Binding a charged, loop-rich surface of peptide deformylase

A surface made largely of loops and charged side chains poses an awkward chemical problem, because its polar groups are already well satisfied by water and a binder must replace whatever hydration it strips away. The site considered here, on peptide deformylase from Paracoccus, mixes arginines, histidines and prolines with a few acidic and aliphatic residues. The binder is a helical miniprotein of 87 residues. All structures and effects on binding described here are estimates from structure prediction, not measurements.

The target sequence is MADEAAGRDGATRPTLPGLAPGRPRAILLAPDARLLQRCEPAGVLNAPAIREIVADLLASLPPRQGPGIAAPQIGRMYRIFVMAPHLAKGTPVVFIDPEILWRSDETDTRIEHCLSRPDKSCHVTRPVSIRLGWYDLYGRYHAELLEGPRARAAQHLADHLDGRLISET

The starting design is MSEEEKKEELREAIEEVKEVVREILEKTEDPDDKEILEELLEDVDKNYPIMAKNAEGYTEELRDLIDKYYKTGGDVEVLYEQLVVMF

Co-folded model of the target and the binder:
């Protein structure tokens, strides 16, 4: 028997220290109208509400698939996304009220796939580097340079907060 | 090319990636890098259903991944991160 349980168990959902496990939520699929709407600032929420959304996002992200998940993809219309922990090794996972502050002139084109459009993949051209500002779960502000795959992931997820889905360029 | 031929080409590209990864794994001493490489081997198999829906596109991306790995000096974490964002 192949060791099908090794390293791919459904029990290995990502978690964060000090955050109670969330509930898996249905991933909204295009053409659900909520995917096409701009999300509200998360700053209007109290800390428990933000933590509940983050916990549910983590619980809803399939293990080791994709760059992450944005709140509108589970029907929570607030400007919050989480980057997949396996992509974000050694970097922040939770991005509250993120803003792209600067984009490089250099771009590249890569294939992307979206949980909300599971039957499509698209070649998407994006800046190779960005400066991203955001708040963490403790309310602290960060502004950092992101490059390569992490920059691409952040831009993909930030597009969801603006009601933009990937499309073939 | 027929859809079956495109899927066969995809399976070949997957094996090409896995071969490269296995060669790197045999030379790797860092336990963190070993873990990343083992996860990479699992993830290409796990995501075959996504890739098969666009076999031609993913074949190109996988072969480009290999070429870029060698051109960028062999950073294992970057290799893994580039793979992950495809899915």
């Amino acid at each position: 028997m192949a060791d099908e349980a090794a390293g791919r168990d459904g029990a290995t959902r990502p978690t964060l220290p000090g955050l109670a496990p969330g509930r898996p939520r249905a991933i909204l699929l295009a053409p659900d109208a909520r995917l096409l709407q701009r999300c509200e600032p998360a700053g209007v929420l109290n800390a428990p509400a933000i933590r509940e959304i983050v916990a549910d996002l983590l619980a809803s992200l399939p293990p080791r698939q994709g760059p992450g998940i944005a709140a509108p993809q589970i029907g929570r219309m607030y400007r919050i996304f989480v980057m997949a922990p396996h992509l974000a090794k050694g970097t922040p996972v939770v991005f509250i009220d993120p803003e792209i502050l600067w984009r490089s002139d250099e771009t590249d084109t890569r294939i992307e796939h979206c949980l909300s459009r599971p039957d499509k993949s698209c070649h998407v051209t994006r800046p190779v580097s960005i400066r991203l500002g955001w708040y963490d779960l403790y309310g602290r502000y960060h502004a950092e340079l992101l490059e390569g795959p992490r920059a691409r992931a952040a831009q993909h997820l930030a597009d969801h907060l603006d009601g933009r889905l990937i499309s073939e360029t | 090319m027929s859809e079956e031929e495109k899927k066969e080409e995809l399976r070949e590209a997957i094996e090409e990636v896995k071969e490269v990864v296995r060669e790197i794994l045999e030379k790797t001493e860092d336990p963190d890098d070993k873990e990343i490489l083992e996860e990479l081997l699992e993830d290409v198999d796990k995501n075959y259903p996504i890739m098969a829906k666009n076999a031609e596109g993913y074949t190109e991306e996988l072969r480009d991944l290999i070429d870029k790995y060698y051109k960028t000096g062999g950073d294992v974490e970057v290799l893994y991160e580039q793979l992950v964002v495809m899915f």

In the starting model, the binder's second helix presents E39, E42 and D43 to the target's R64. Its third helix lies against the target's R110 and I111, and its fourth runs past the target's H86 and P149. Each variant is made from the running best and compared with it, and the starting design holds that place at first.

The first variant combines D to K at position 43, Y to W at position 80 and Q to P at position 82, and the predicted effect is strongly unfavorable for binding. The binder's D43 forms a salt bridge with the target's R64, while Y80 rests on the target's H86 and Q82 on its P149. The variant has no reliable pose, so new contacts cannot be described. Lysine would bring like charge to the arginine, and proline could disrupt the fourth helix, but neither can be blamed individually.

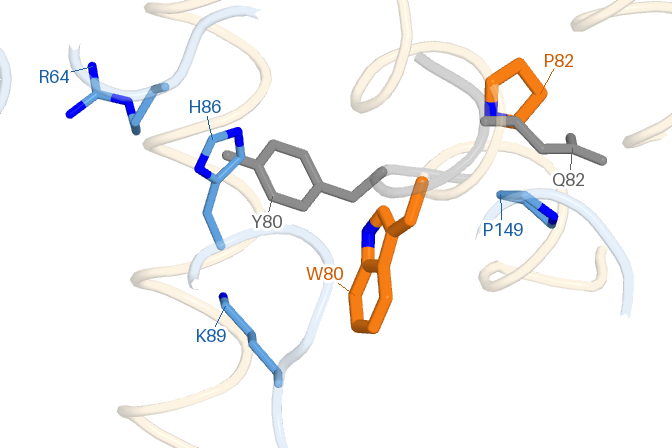
Y to W at position 80 and Q to P at position 82, laid onto the earlier pose near target R64, H86, K89 and P149, with old side chains gray, new ones orange and target residues blue. Here and below, any dashes link polar atoms that lie close in one sampled model; the text goes by what most predictions agree on, which may be fewer bonds.

With E to F at position 39, I to V at position 50 and D to E at position 64, the binder is expected to associate far less readily than the running best. The original residues contact the target's R64, its Q65 and H113, and its R110, respectively. No dependable complex emerges. Two of the substitutions are conservative, which might cast suspicion on the phenylalanine that replaces an acid beside an arginine, although their effects are not separated.

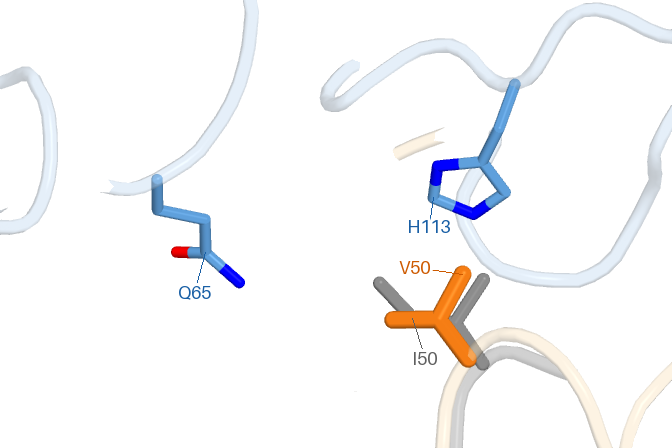
I to V at position 50, beside target Q65 and H113.

A single substitution, F to R at position 87, is predicted to be severely destabilizing for binding. This terminal residue hydrogen-bonds through its backbone to the target's H113, and the variant cannot be placed with confidence. Since arginine has the same backbone, that bond alone does not explain the result. The ring may help to position the end of the chain, or a positive charge may be unwelcome near the target's R64.

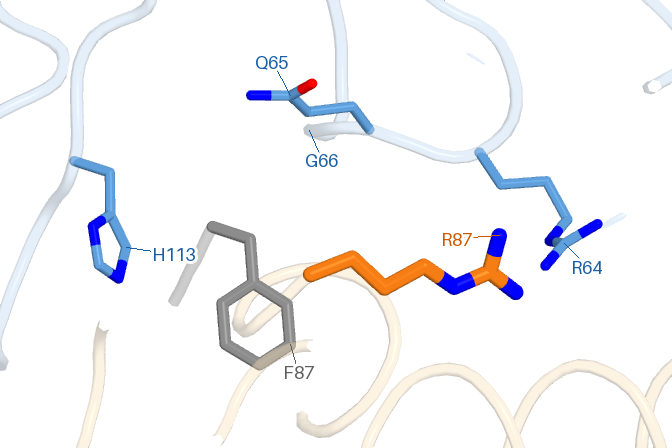
F to R at position 87, with target R64, Q65, G66 and H113.

E to Y at position 61 has a strongly unfavorable predicted effect. The binder's glutamate lies against the target's R110 and I111 and hydrogen-bonds to the backbone of I111. With tyrosine, the model finds no convincing arrangement. A bulky neutral ring presumably cannot reproduce the fit of a carboxylate against the edge of this strand.

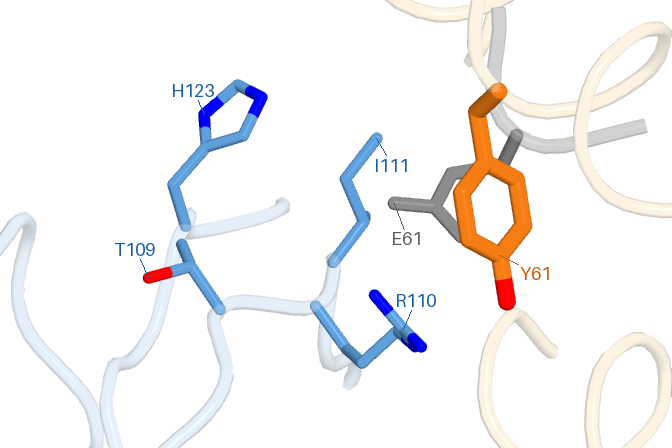
E to Y at position 61, with target T109, R110, I111 and H123.

The variant carrying E to R at position 42, I to H at position 50 and F to L at position 87 is modelled to associate much less readily than the running best. Its pose is too uncertain to read. Arginine removes the acidic partner in a salt bridge with the target's R64, histidine adds polarity where isoleucine packs on the target's Q65 and H113, and leucine removes the terminal ring. Any of these could contribute.

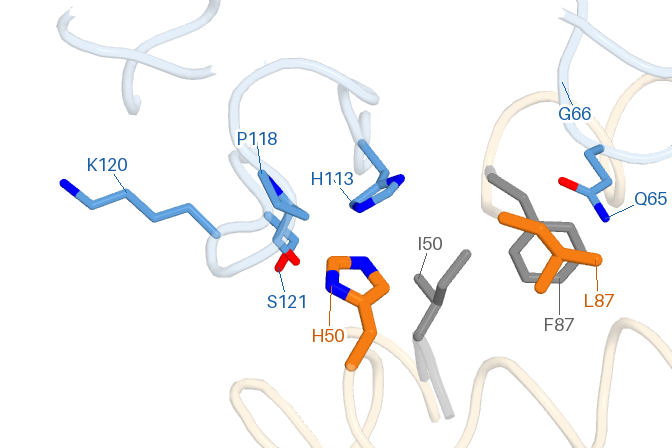
I to H at position 50 and F to L at position 87, among target Q65, G66, H113, P118, K120 and S121.

Together, L to M at position 40, N to L at position 47 and T to S at position 72 are computed to be destabilizing for binding. Positions 40 and 72 make no lasting contact with the target, and position 47 only grazes it before and after. The differences appear elsewhere: the binder's E77 gains a hydrogen bond to the target's H86, but E81 and V85 leave the target's L87, and V84 leaves H86. The fourth helix may be seated less well, though the contacts do not show why.

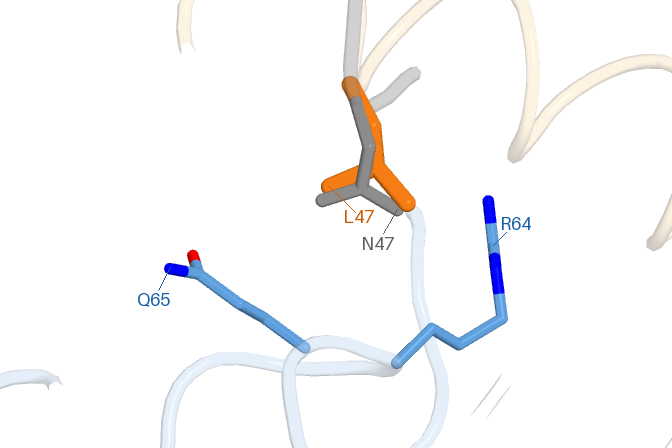
N to L at position 47, near target R64 and Q65.

For Q to E at position 82, the predicted effect is favorable, and this variant becomes the running best. Glutamate keeps the packing that glutamine makes on the target's P149, and elsewhere the binder's E77 gains a salt bridge with the target's K89. The two side chains have nearly the same shape, so the benefit probably comes from adding negative charge near the target's R110 and other basic residues.

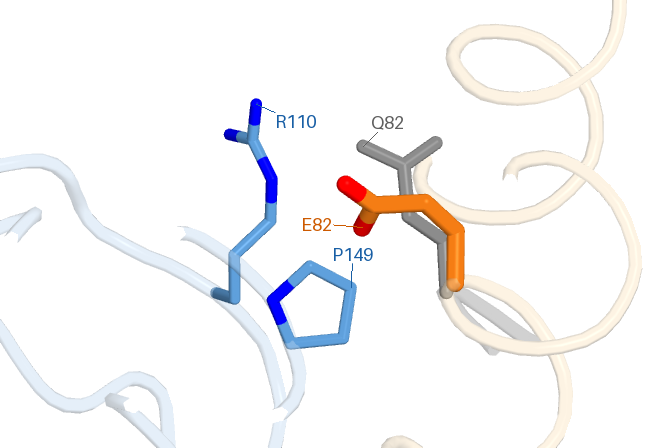
Q to E at position 82, with target R110 and P149.

Combining I to Q at position 50, K to W at position 53 and E to I at position 61 gives a binder expected to associate far less readily than the running best. No trustworthy pose is obtained. Before substitution, K53 forms a salt bridge with the target's D119 and a hydrogen bond to the backbone of its P118, while I50 packs on the target's Q65 and H113, and E61 on its R110 and I111. The loss agrees with the earlier result for E61 alone, but cannot be assigned to that position.

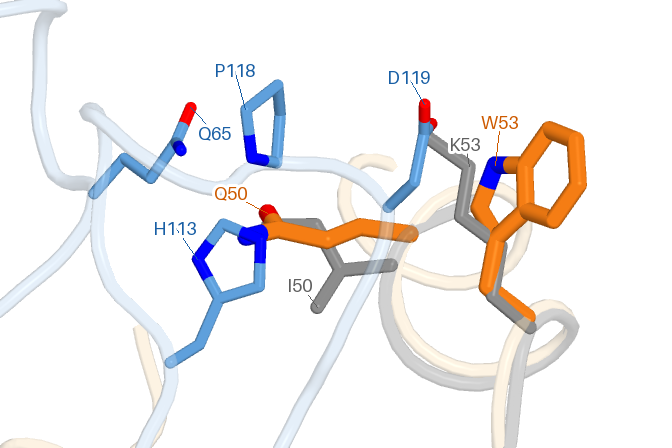
K to W at position 53 and I to Q at position 50, laid onto the earlier pose beside target Q65, H113, P118 and D119.

D to Y at position 64 is predicted to destabilize binding. The binder's aspartate forms a salt bridge with the target's R110, whereas tyrosine only packs against it. A new salt bridge between the binder's K46 and the target's D9 does not make up the difference. This arginine appears to be better served by a countercharge than by an aromatic face.

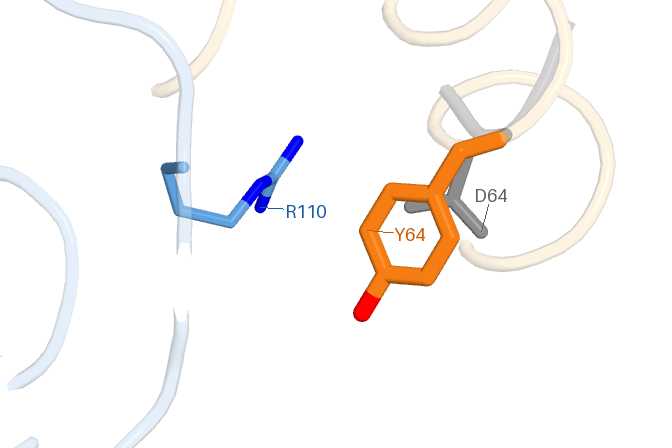
D to Y at position 64, beside target R110.

The set of K to I at position 7, E to D at position 39 and N to F at position 47 has a favorable computed effect and is carried forward. Position 7 stays away from the target. Where E39 has only a marginal contact with the target's R64, the shorter aspartate packs against it and forms a salt bridge. Phenylalanine likewise turns a glancing contact into packing on the target's Q65. The binder's E61 also gains a salt bridge with the target's R110, while E77 loses its bridge to the target's K89. Better charge pairing is a plausible explanation, but the credit belongs to the set.

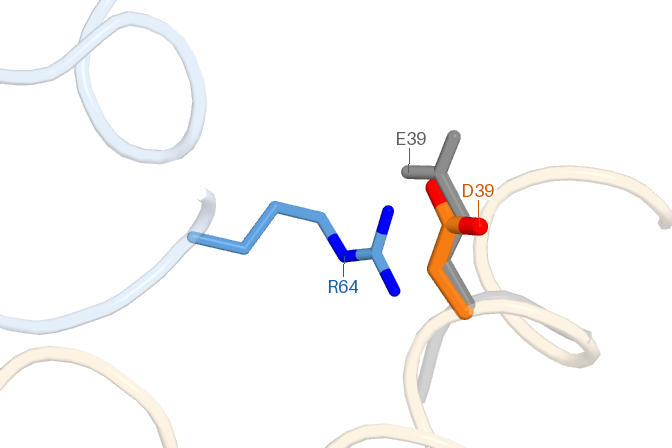
E to D at position 39, beside target R64.

With F to L at position 47, E to D at position 61 and E to F at position 81, predicted association falls far below that of the running best. Leucine loses the packing on the target's Q65. Aspartate keeps the hydrogen bond to the backbone of the target's I111 and adds one to its H123, but no longer pairs with its R110. Phenylalanine packs on the target's P149 and R150 without the salt bridge that E81 makes to R150. The binder's E42 also loses its bridge to the target's R64, so the new packing seems a poor exchange for the lost charge pairs.

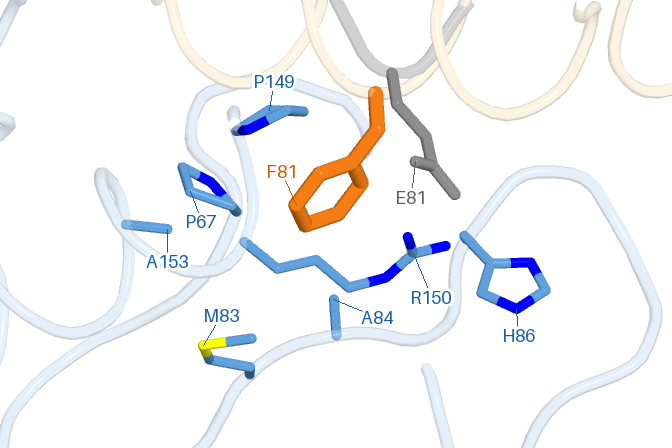
E to F at position 81, among target P67, M83, A84, H86, P149, R150 and A153.

F to Q at position 47 is modelled as neutral for binding, and phenylalanine is retained. Glutamine merely brushes the target's R64 and Q65, and the binder's V85 loses contact with the target's R152 and A153. The ring's packing on Q65 therefore seems dispensable, which suggests that it was not the main source of the gain when it was introduced.

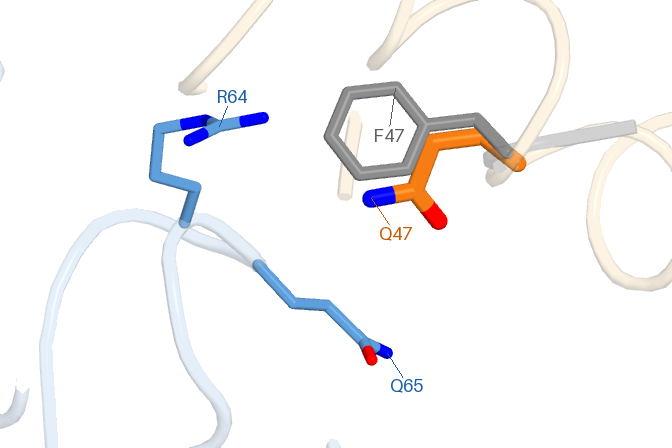
F to Q at position 47, near target R64 and Q65.

Three substitutions, K to I at position 53, Y to I at position 58 and E to I at position 82, are together predicted to be unfavorable. The isoleucine at 53 packs on the target's D119, which lysine scarcely reaches in the running best. However, the one at 58 gives up tyrosine's packing on the target's I111 and S121. The one at 82 loses both the contact with the target's P149 and a salt bridge that E82 by now makes with its R110. The binder shifts, and D39 and E42 lose their bridges to the target's R64, suggesting that local changes can unseat distant contacts.

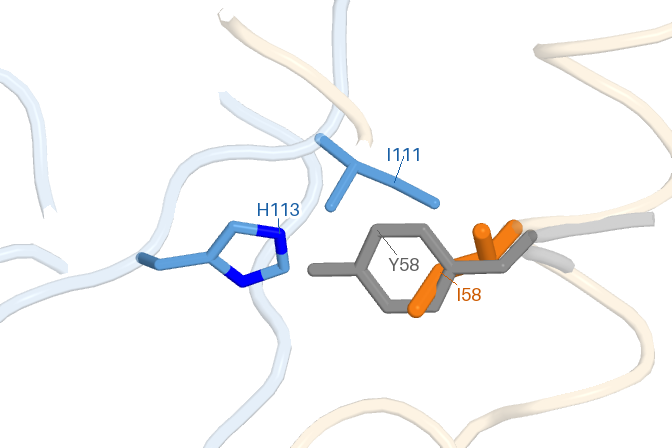
Y to I at position 58, with the old binder laid onto the new pose beside target I111 and H113.

A variant with K to R at position 53, E to P at position 60 and M to Q at position 86 is expected to associate far less readily than the running best. K53 and E60 lie at the fringe of the interface, while M86 packs on the target's I111. The model yields no credible complex. Proline may distort the third helix and glutamine may spoil a nonpolar contact, but the cause remains unresolved.

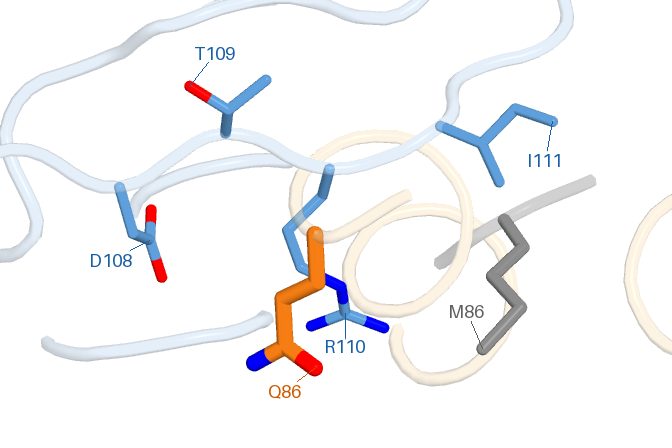
M to Q at position 86, laid onto the earlier pose near target D108, T109, R110 and I111.

L to Y at position 83 is predicted to stabilize binding and is kept. Neither side chain makes a sustained contact with the target. Instead, the binder's second helix gains contacts: D32 packs on the target's A88, D33 forms a salt bridge with its K89, and E35 packs on its H86. The fourth helix gives up some packing on the target's H86, L87 and A153. Tyrosine may act indirectly, by adjusting how the binder's helices sit together.

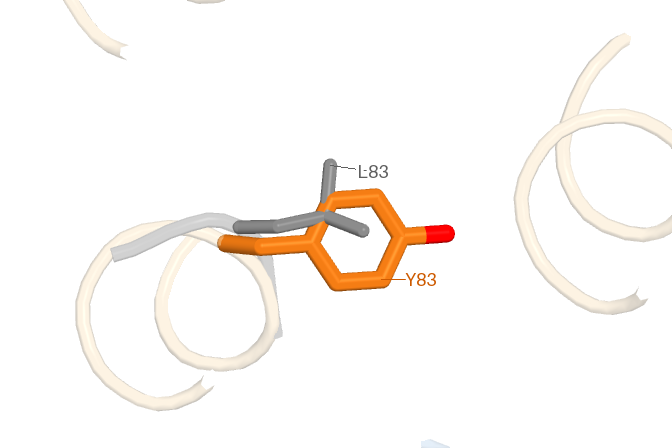
L to Y at position 83, with no target residue close enough to be drawn.

This variant is the best overall, with a confidently modelled interface and far better predicted binding than the start. It carries K to I at position 7, E to D at position 39, N to F at position 47, Q to E at position 82 and L to Y at position 83.

Its sequence is MSEEEKIEELREAIEEVKEVVREILEKTEDPDDKEILEDLLEDVDKFYPIMAKNAEGYTEELRDLIDKYYKTGGDVEVLYEEYVVMF

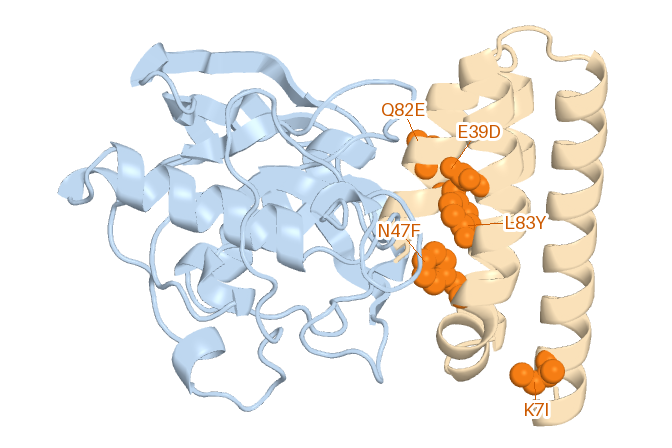
The final complex, with the target pale blue, the binder pale orange and side chains that differ from the start as orange spheres.

The predictions favor a binder that meets this target's basic residues with well-placed acids. In the final model, the binder's D39, E42 and D43 surround the target's R64, E61 and E82 pair with R110, E77 and E81 pair with R150, and D33 pairs with K89. The opposite pairing joins the binder's K53 to the target's D119. Single substitutions support glutamate at binder positions 61 and 82 and phenylalanine at 87. They also favor aspartate over tyrosine at 64, although its salt bridge is absent from the final model.

Nonpolar and aromatic side chains complete the interface, with the binder's I50 on the target's H113, Y58 on I111, Y80 on H86 and V85 on P149, though none is tested alone. Position 47 accepts either phenylalanine or glutamine, and tyrosine at 83 is favored without touching the target. The predictions argue against replacing interface acids with aromatic rings and against arginine at position 87. On the weaker evidence of combined substitutions, they also discourage positive charge facing the target's R64 and proline within the binder's helices.